How does a small protein hold on to a surface that is greasy in the middle and charged around the edges? That is the problem posed by this site on a DUF2017 family protein from an Actinomycetes bacterium. Two stretches of the target form most of it. One supplies V23, G24, V26 and V27, with the acidic residues E21 and D30 close by in sequence. The other supplies M171, L172, W175 and W178, along with H168 and the acidic E165 and D174. A binder has to cover the oily side chains without crowding them and find polar partners for the rest.

The binder is a 64-residue minibinder. Helix 1 and helix 2, joined by a loop, provide most of its contacts. Each mutant changes the reference, meaning the best design so far, and replaces it only if it is predicted to be better. The structures and the effects described here are all computed by a model; they are plausible, but no experiment has checked them.

Target sequence: MTDMRHGFTRDRRGVLWLRVEPVGVVVLNDLAQQLRDLVAPSVPDPSVEVDPLAALVGIEAHTPVSDDPAVQRLFPAAYRDDDDASADFRRFTERSLREGKLHRAEVVLGGLARLGAGEGRLSLTAEEAQAWLGTLNDLRLVLASRLGVDDDEGQWRERVASIPESQHLAMLYDWLTWLQDSLLEALTR

Starting binder, the first reference: MSKEEILEIFKQLFRLFMGPNPDLPKEDYRKAFEQFLKHYGLSDLTKEEFDELFEEAYKEVMLR

Modelled complex:
């Protein structure tokens, strides 16, 4: 058995463990904080026009959805060009989805704080494992947006190879995929 | 941050990335490490110091 320095495993008692090098904890914490900020509700920006109808009905008094292109990958249904009533319902559903993603990201950040405090490895409950799986998927969607990942049989890699500033993002994307695969493997054993 | 601490960070970065990308060229690692250090504000290294520590970490992790 190759000695793994990081990744998800399950021990012989069925306990799920996560081990990540200290530098990986720093990187994951940075990425998870960015994701949390991206999916969290925003405070209204007085310089931006606010939909008066949404304010009137009192459902939510917060700013519009972020301009970050990654949001379309995280919430694809919210951006279909349908009639107005369907769009309003999908934006309401998006809020519920945002709250779920936010909660799972916060579970992940809590675990990273424990690893950063020197615990060496982190045991996970089944609920925490699901939060990690969802958050890793969301992080991969954000990076995929940054990289232009598509179904073109990896042609995006050729584009990224010509952009030195993006090489680390491609390596992070592949690492997160590997990490998520280790979690899926641990969950099926 | 001391050179010894940076060397350890480079070793950790190699270990973190070698699993998913075992065949990635050494120069691709170098480009990525430069971006990681720049992004995290972790380096006062000259080019020569960076190359020395990078090559040392590469030899210890990737060649062993």
């Amino acid at each position: 058995m190759t000695d793994m320095r990081h990744g998800f495993t399950r021990d012989r008692r069925g306990v799920l463990w996560l081990r990540v090098e200290p530098v990986g904890v720093v990187v994951l914490n940075d990425l998870a904080q960015q994701l949390r900020d991206l999916v969290a509700p925003s405070v209204p920006d007085p310089s931006v026009e606010v939909d008066p109808l949404a304010a009137l009905v009192g459902i939510e008094a917060h700013t519009p959805v972020s301009d970050d292109p990654a949001v379309q990958r995280l919430f694809p249904a919210a951006y279909r060009d349908d009639d107005d009533a369907s769009a309003d319902f999908r934006r309401f559903t998006e809020r519920s989805l945002r709250e779920g993603k936010l909660h799972r990201a916060e579970v992940v950040l809590g675990g990273l704080a424990r690893l950063g405090a020197g615990e060496g490895r982190l045991s996970l409950t089944a609920e925490e494992a699901q939060a990690w799986l969802g958050t890793l998927n969301d992080l991969r969607l954000v990076l995929a947006s940054r990289l232009g990942v598509d179904d073109d049989e990896g042609q995006w890699r050729e584009r990224v190879a010509s952009i030195p500033e993006s090489q680390h993002l491609a390596m992070l994307y592949d690492w997160l995929t590997w990490l998520q695969d280790s979690l899926l493997e641990a969950l099926t054993r | 941050m001391s050179k010894e601490e940076i060397l350890e960070i480079f070793k950790q970065l190699f270990r973190l990335f070698m699993g998913p990308n075992p065949d990635l060229p050494k120069e691709d690692y170098r480009k990525a490490f430069e971006q990681f250090l720049k992004h995290y504000g972790l380096s006062d290294l000259t080019k020569e110091e960076f190359d020395e520590l990078f090559e040392e970490a590469y030899k210890e992790v990737m060649l062993r």

## Trial 1: D28R

What happens when the acidic D28, on helix 2 of the binder, becomes a long, basic arginine?

Result: The predicted effect is neutral, and the reference stays as it is. D28 has only marginal contact with the target's Q167 and M171. R28 reaches further, lying against A161 and Q167 and hydrogen bonding to Q167. Perhaps this polar contact adds little because it replaces water that would otherwise bind the same groups.

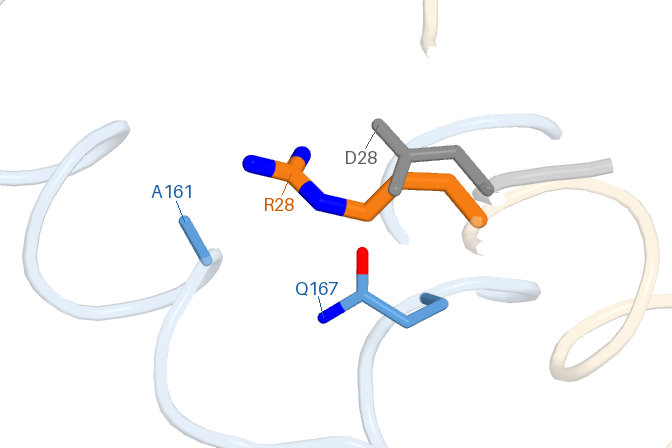
Close-up of D28R, with the old side chain in gray, the new one in orange and target residues A161 and Q167 in blue. In every panel, a dashed line is a polar contact in that particular model; some don't hold up in repeat predictions, and the text doesn't count them.

## Trial 2: Y40P

Y40 also sits on helix 2. What if this large aromatic residue becomes proline?

Result: The mutation is predicted to impair binding severely, so the reference is kept. In the reference, Y40 covers the target's V26 and V27 and both touches and hydrogen bonds to D30. P40 has no lasting contact with the target. A likely reason is that proline fits poorly within a helix, so the damage may go beyond the lost side chain.

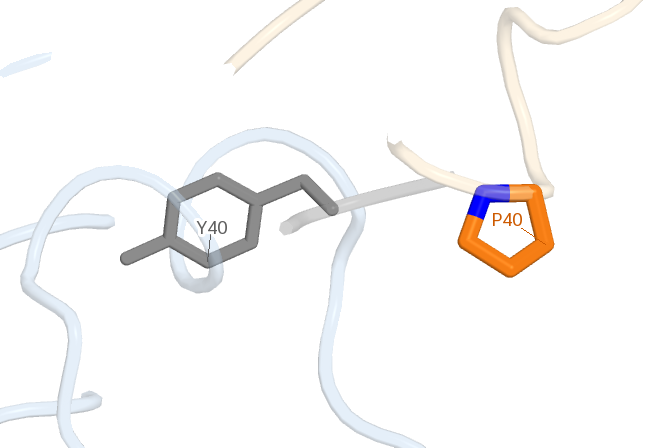
Close-up of Y40P, with the old binder laid onto the new pose and no target residue close enough to be drawn.

## Trial 3: Q12R

Helix 1 carries Q12, a neutral polar residue facing the acidic end of the site. Does a positive charge suit this place?

Result: The Q12R mutant is expected to reduce affinity by a wide margin, and the reference does not change. Q12 touches the target's E21, P22 and V23, and its side chain hydrogen bonds to the backbone of V23. R12 gains a salt bridge with E21 but keeps only P22 from the rest. Meanwhile the binder's R15 loses its own salt bridge with E21, and Y40 loses its hydrogen bond to D30. It seems that the two arginines compete for one acidic partner, so the new charge brings little net gain.

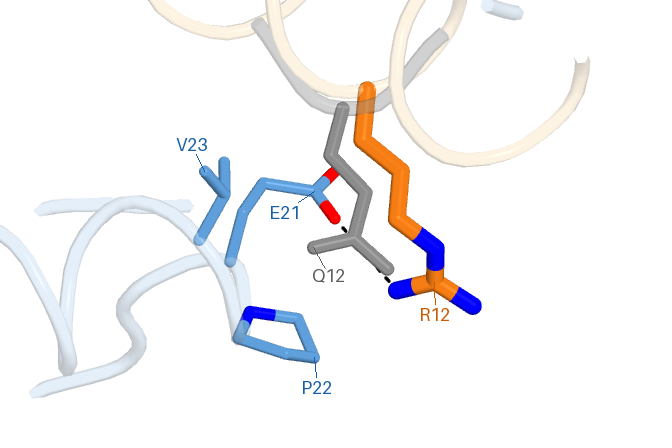
Close-up of Q12R with target residues E21, P22 and V23.

## Trial 4: H39T

H39 is next to Y40 on helix 2. Can the smaller, uncharged threonine take its place?

Result: No real change is predicted in either direction, and the reference remains. H39 hydrogen bonds to the target's D30; T39 loses that bond and only grazes H168. Y40 still hydrogen bonds to D30, which may be why the loss costs so little.

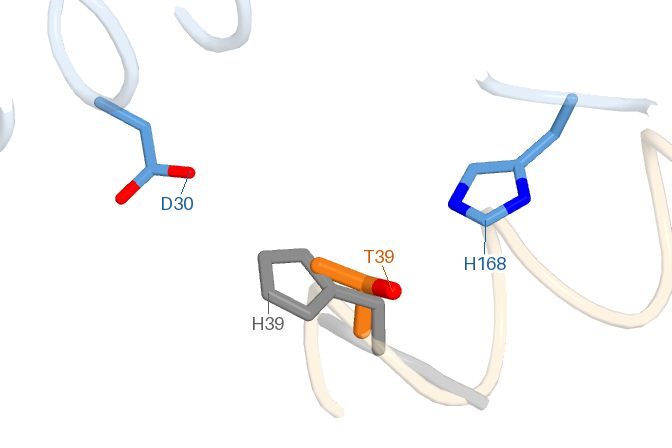
Close-up of H39T with target residues D30 and H168.

## Trial 5: F17A

F17 is on helix 1, facing the oily center of the site. What does cutting this big aromatic side chain down to alanine do?

Result: The predicted effect is positive, and F17A becomes the new reference. F17 lies against the target's M171, L172 and W175, whereas A17 keeps only M171. Around it, the binder's I9 now reaches V23 and F33 reaches M171, while E8 comes near E21, a pairing of like charges. L24 and Y29 let go of M171, and A32 lets go of H168. The inference is one of size: a smaller residue here may relieve crowding and let its neighbors settle better.

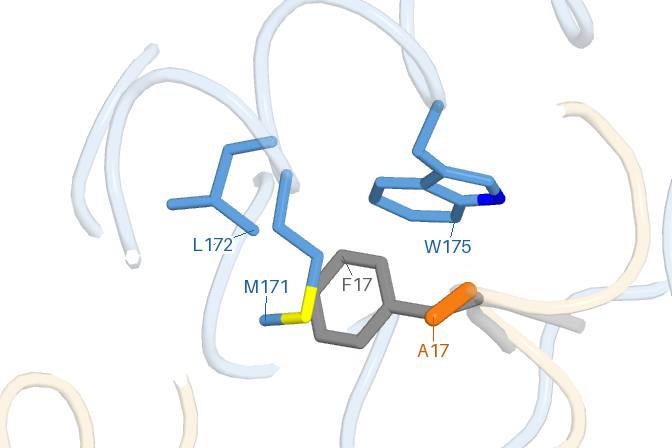
Close-up of F17A with target residues M171, L172 and W175.

## Trial 6: L16Q

Beside the new A17, L16 also faces the target from helix 1. What if this oily residue becomes the polar glutamine?

Result: The mutant is predicted to bind far less well than the reference, which is retained. L16 rests against the target's W175. Q16 keeps that contact and adds a hydrogen bond from its side chain to the backbone of G24. Elsewhere, Y29 gains M171 and F36 gains V23, but I9 loses V23, and both A17 and F33 lose M171. A polar side chain is probably a poor match for the oily face of W175, and one hydrogen bond does not make up for it.

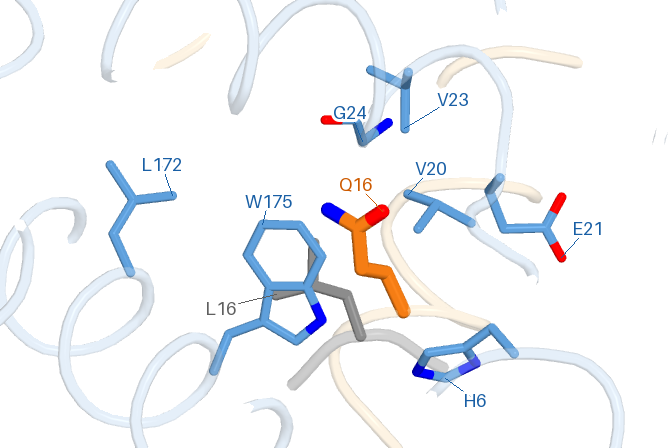
Close-up of L16Q with target residues H6, V20, E21, V23, G24, L172 and W175.

## Trial 7: L16F

Would position 16 do better with a residue that is still oily, but larger and aromatic?

Result: L16F is expected to reduce affinity strongly, and the reference stands. F16 touches more of the target than L16 does, adding V23 and G24 to W175, and F36 also gains V23. In exchange, I9 loses V23 and R15 loses its packing against E21. The extra bulk may push neighboring residues out of good positions.

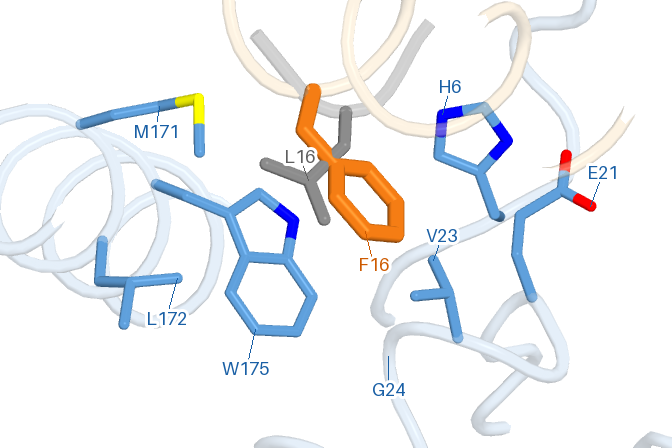
Close-up of L16F with target residues H6, E21, V23, G24, M171, L172 and W175.

## Trial 8: R64M

R64 is the last residue of the binder. Does replacing its charge with methionine matter?

Result: The predicted effect is negligible, and the reference carries on unchanged. R64 only brushes the target's M1, and M64 holds no stable contact at all. With so little contact to begin with, there is little to lose.

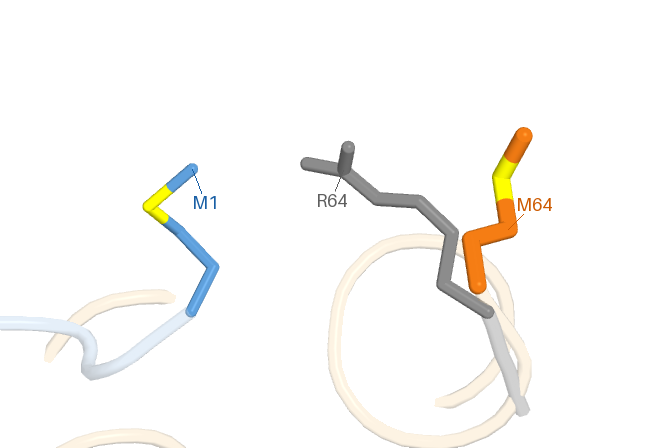
Close-up of R64M with target residue M1.

## Trial 9: Q35S

Q35 is on helix 2, close to the target's H168. How does the much shorter serine compare?

Result: The mutation is predicted to improve binding, and Q35S joins F17A in the new reference. Q35 lies against the target's P164 and H168. The side chain of S35 hydrogen bonds to the backbone of P164, E165 and H168 and to the side chain of H168, and S35 also touches Q167. The binder's F36 gains H168, while Y40 gives up V27. A small polar group seems to suit this tight, polar spot.

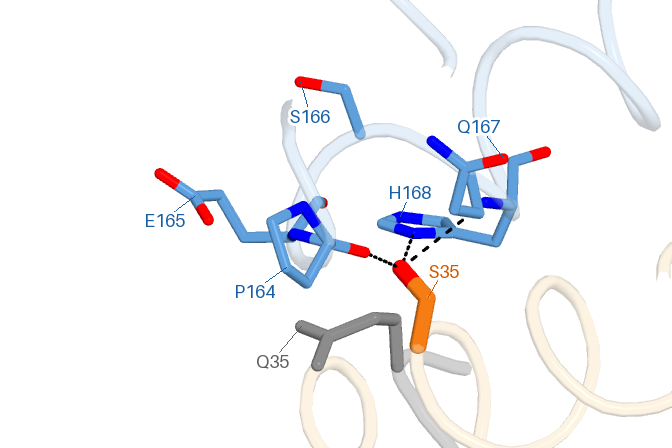
Close-up of Q35S with target residues P164, E165, S166, Q167 and H168.

## Trial 10: P20L

P20 lies in the loop after helix 1. Can leucine, also oily but more flexible, replace it?

Result: A large loss of affinity is expected, so the reference keeps P20. L20 touches the same target residues as P20 did: D174, W175 and W178. The neighboring N21 loses its hydrogen bond to D174. These contacts do not account for so large a drop; the loss of proline's stiffness in the loop is one possible reason.

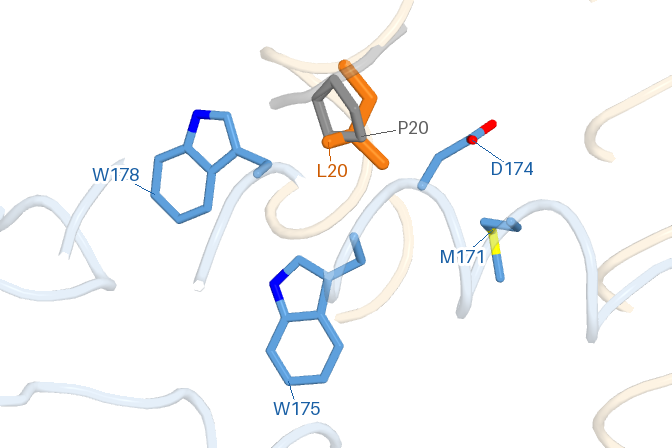
Close-up of P20L with target residues M171, D174, W175 and W178.

## Trial 11: S35W

What if S35, now a small residue on helix 2, becomes tryptophan, the largest one?

Result: The predicted effect is strongly negative, and the reference is unchanged. S35's hydrogen bonds all disappear, leaving W35 against the target's H168 alone. The whole binder also sits differently: A32 gains H168, but Q12 loses P22, F33 loses M171 and H39 loses H168. Tryptophan is probably too bulky for this spot.

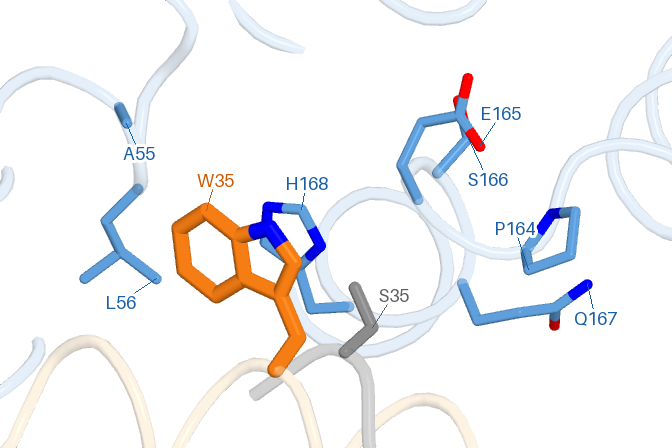
Close-up of S35W with target residues A55, L56, P164, E165, S166, Q167 and H168.

## Trial 12: P20E

Back in the loop, what does an acidic glutamate do in place of P20?

Result: The mutant is predicted to impair binding greatly, and the reference holds. E20 still touches the target's D174 and W175 but loses W178. The binder's E8 moves away from E21, which removes one pairing of like charges. Repulsion between E20 and the acidic D174 may contribute, but it cannot be the whole story at this position, since the uncharged L20 also fares badly.

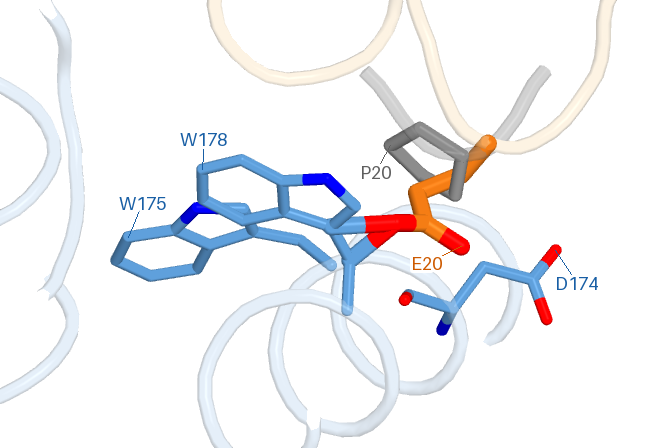
Close-up of P20E with target residues D174, W175 and W178.

## Trial 13: L16F

The reference now carries S35. Does phenylalanine at position 16 behave differently in this setting?

Result: Again the expected loss of affinity is large, and L16 remains in the reference. F16 spreads over the target's G24, M171, L172 and W175, where L16 touches W175 alone. However, P20 loses W175 and F33 loses M171. As before, excess size is the likeliest explanation: the ring gains contacts of its own while its neighbors lose theirs.

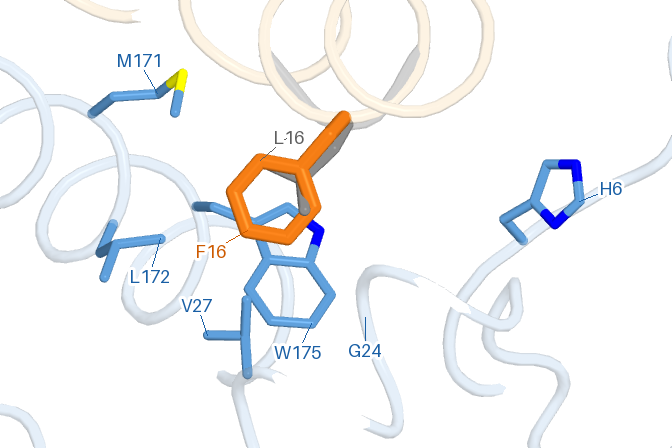
Close-up of L16F in the S35 background with target residues H6, G24, V27, M171, L172 and W175.

## Trial 14: N21K

N21 follows P20 in the loop. Does a positive charge help next to the target's acidic D174?

Result: The mutant is predicted to bind about as well as the reference, which is not replaced. N21 hydrogen bonds to D174. K21 loses that bond but still touches D174, and it comes near R157, which is also positive. Attraction to D174 and repulsion from R157 may roughly cancel.

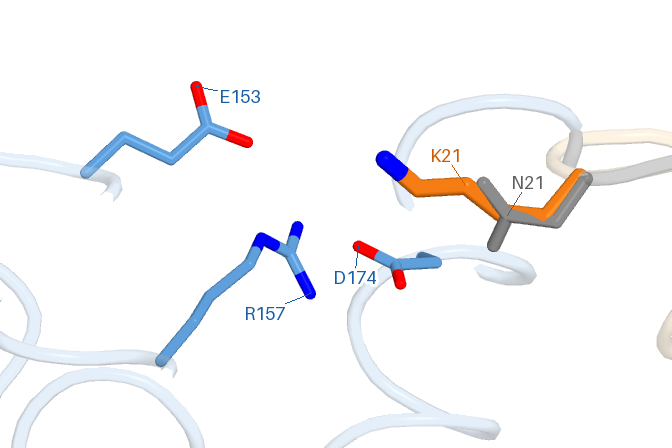
Close-up of N21K with target residues E153, R157 and D174.

## Trial 15: S35H

Histidine is polar like serine, but larger and aromatic. Can it replace S35?

Result: A strongly negative effect is predicted, so S35 stays. H35 keeps a side-chain hydrogen bond to the backbone of P164 and touches P164, E165 and H168. It loses the other hydrogen bonds, and F36 loses H168. Polarity alone does not appear to be enough here; size seems to matter too.

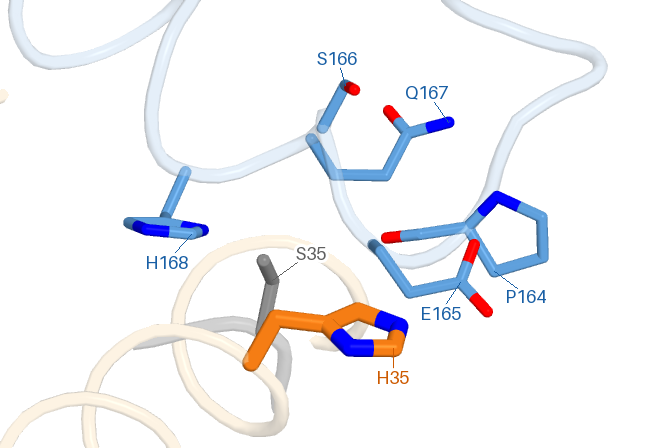
Close-up of S35H with target residues P164, E165, S166, Q167 and H168.

## The best design

The best design is the starting binder with F17A and Q35S, and it is predicted to be far better than the start.

Final sequence: MSKEEILEIFKQLFRLAMGPNPDLPKEDYRKAFESFLKHYGLSDLTKEEFDELFEEAYKEVMLR

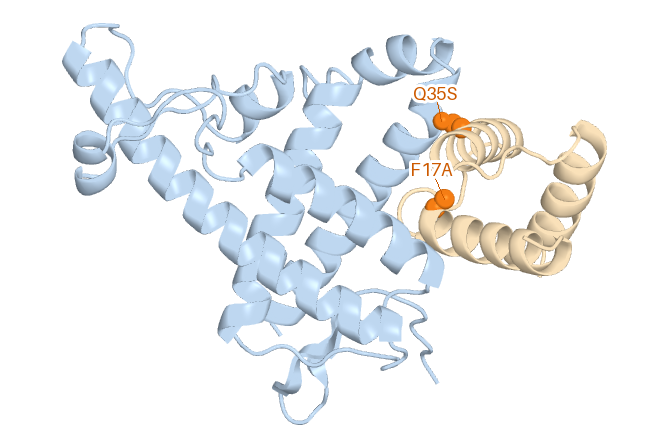
The whole final complex, with the target in pale blue, the binder in pale orange and the side chains that differ from the start as orange spheres.

## What this target wants from a binder

The predictions favor a close, uncrowded fit. On helix 1, position 16 calls for a medium-sized oily side chain against the target's W175: leucine outperforms both polar glutamine and bulkier phenylalanine. At position 17, near M171, small alanine is preferred to phenylalanine. Position 12 favors neutral glutamine, which reaches the backbone of V23, over arginine, perhaps because R15 already serves E21.

In the loop, proline at position 20 is best kept beside D174, W175 and W178, since both leucine and glutamate are predicted to be much worse. On helix 2, position 35 needs a side chain both small and polar to hydrogen bond around P164, E165 and H168. Serine is favored there over glutamine, histidine and tryptophan. Y40 covers D30 and should not become proline, though no other replacement has been tried.

Positions 21, 28, 39 and 64 tolerate the single mutation tried at each, so they are reasonable places to adjust other properties. Above all, avoid judging a mutation by its own new contacts: F16 and R12 each gain some, yet both are predicted to weaken binding as contacts elsewhere are lost.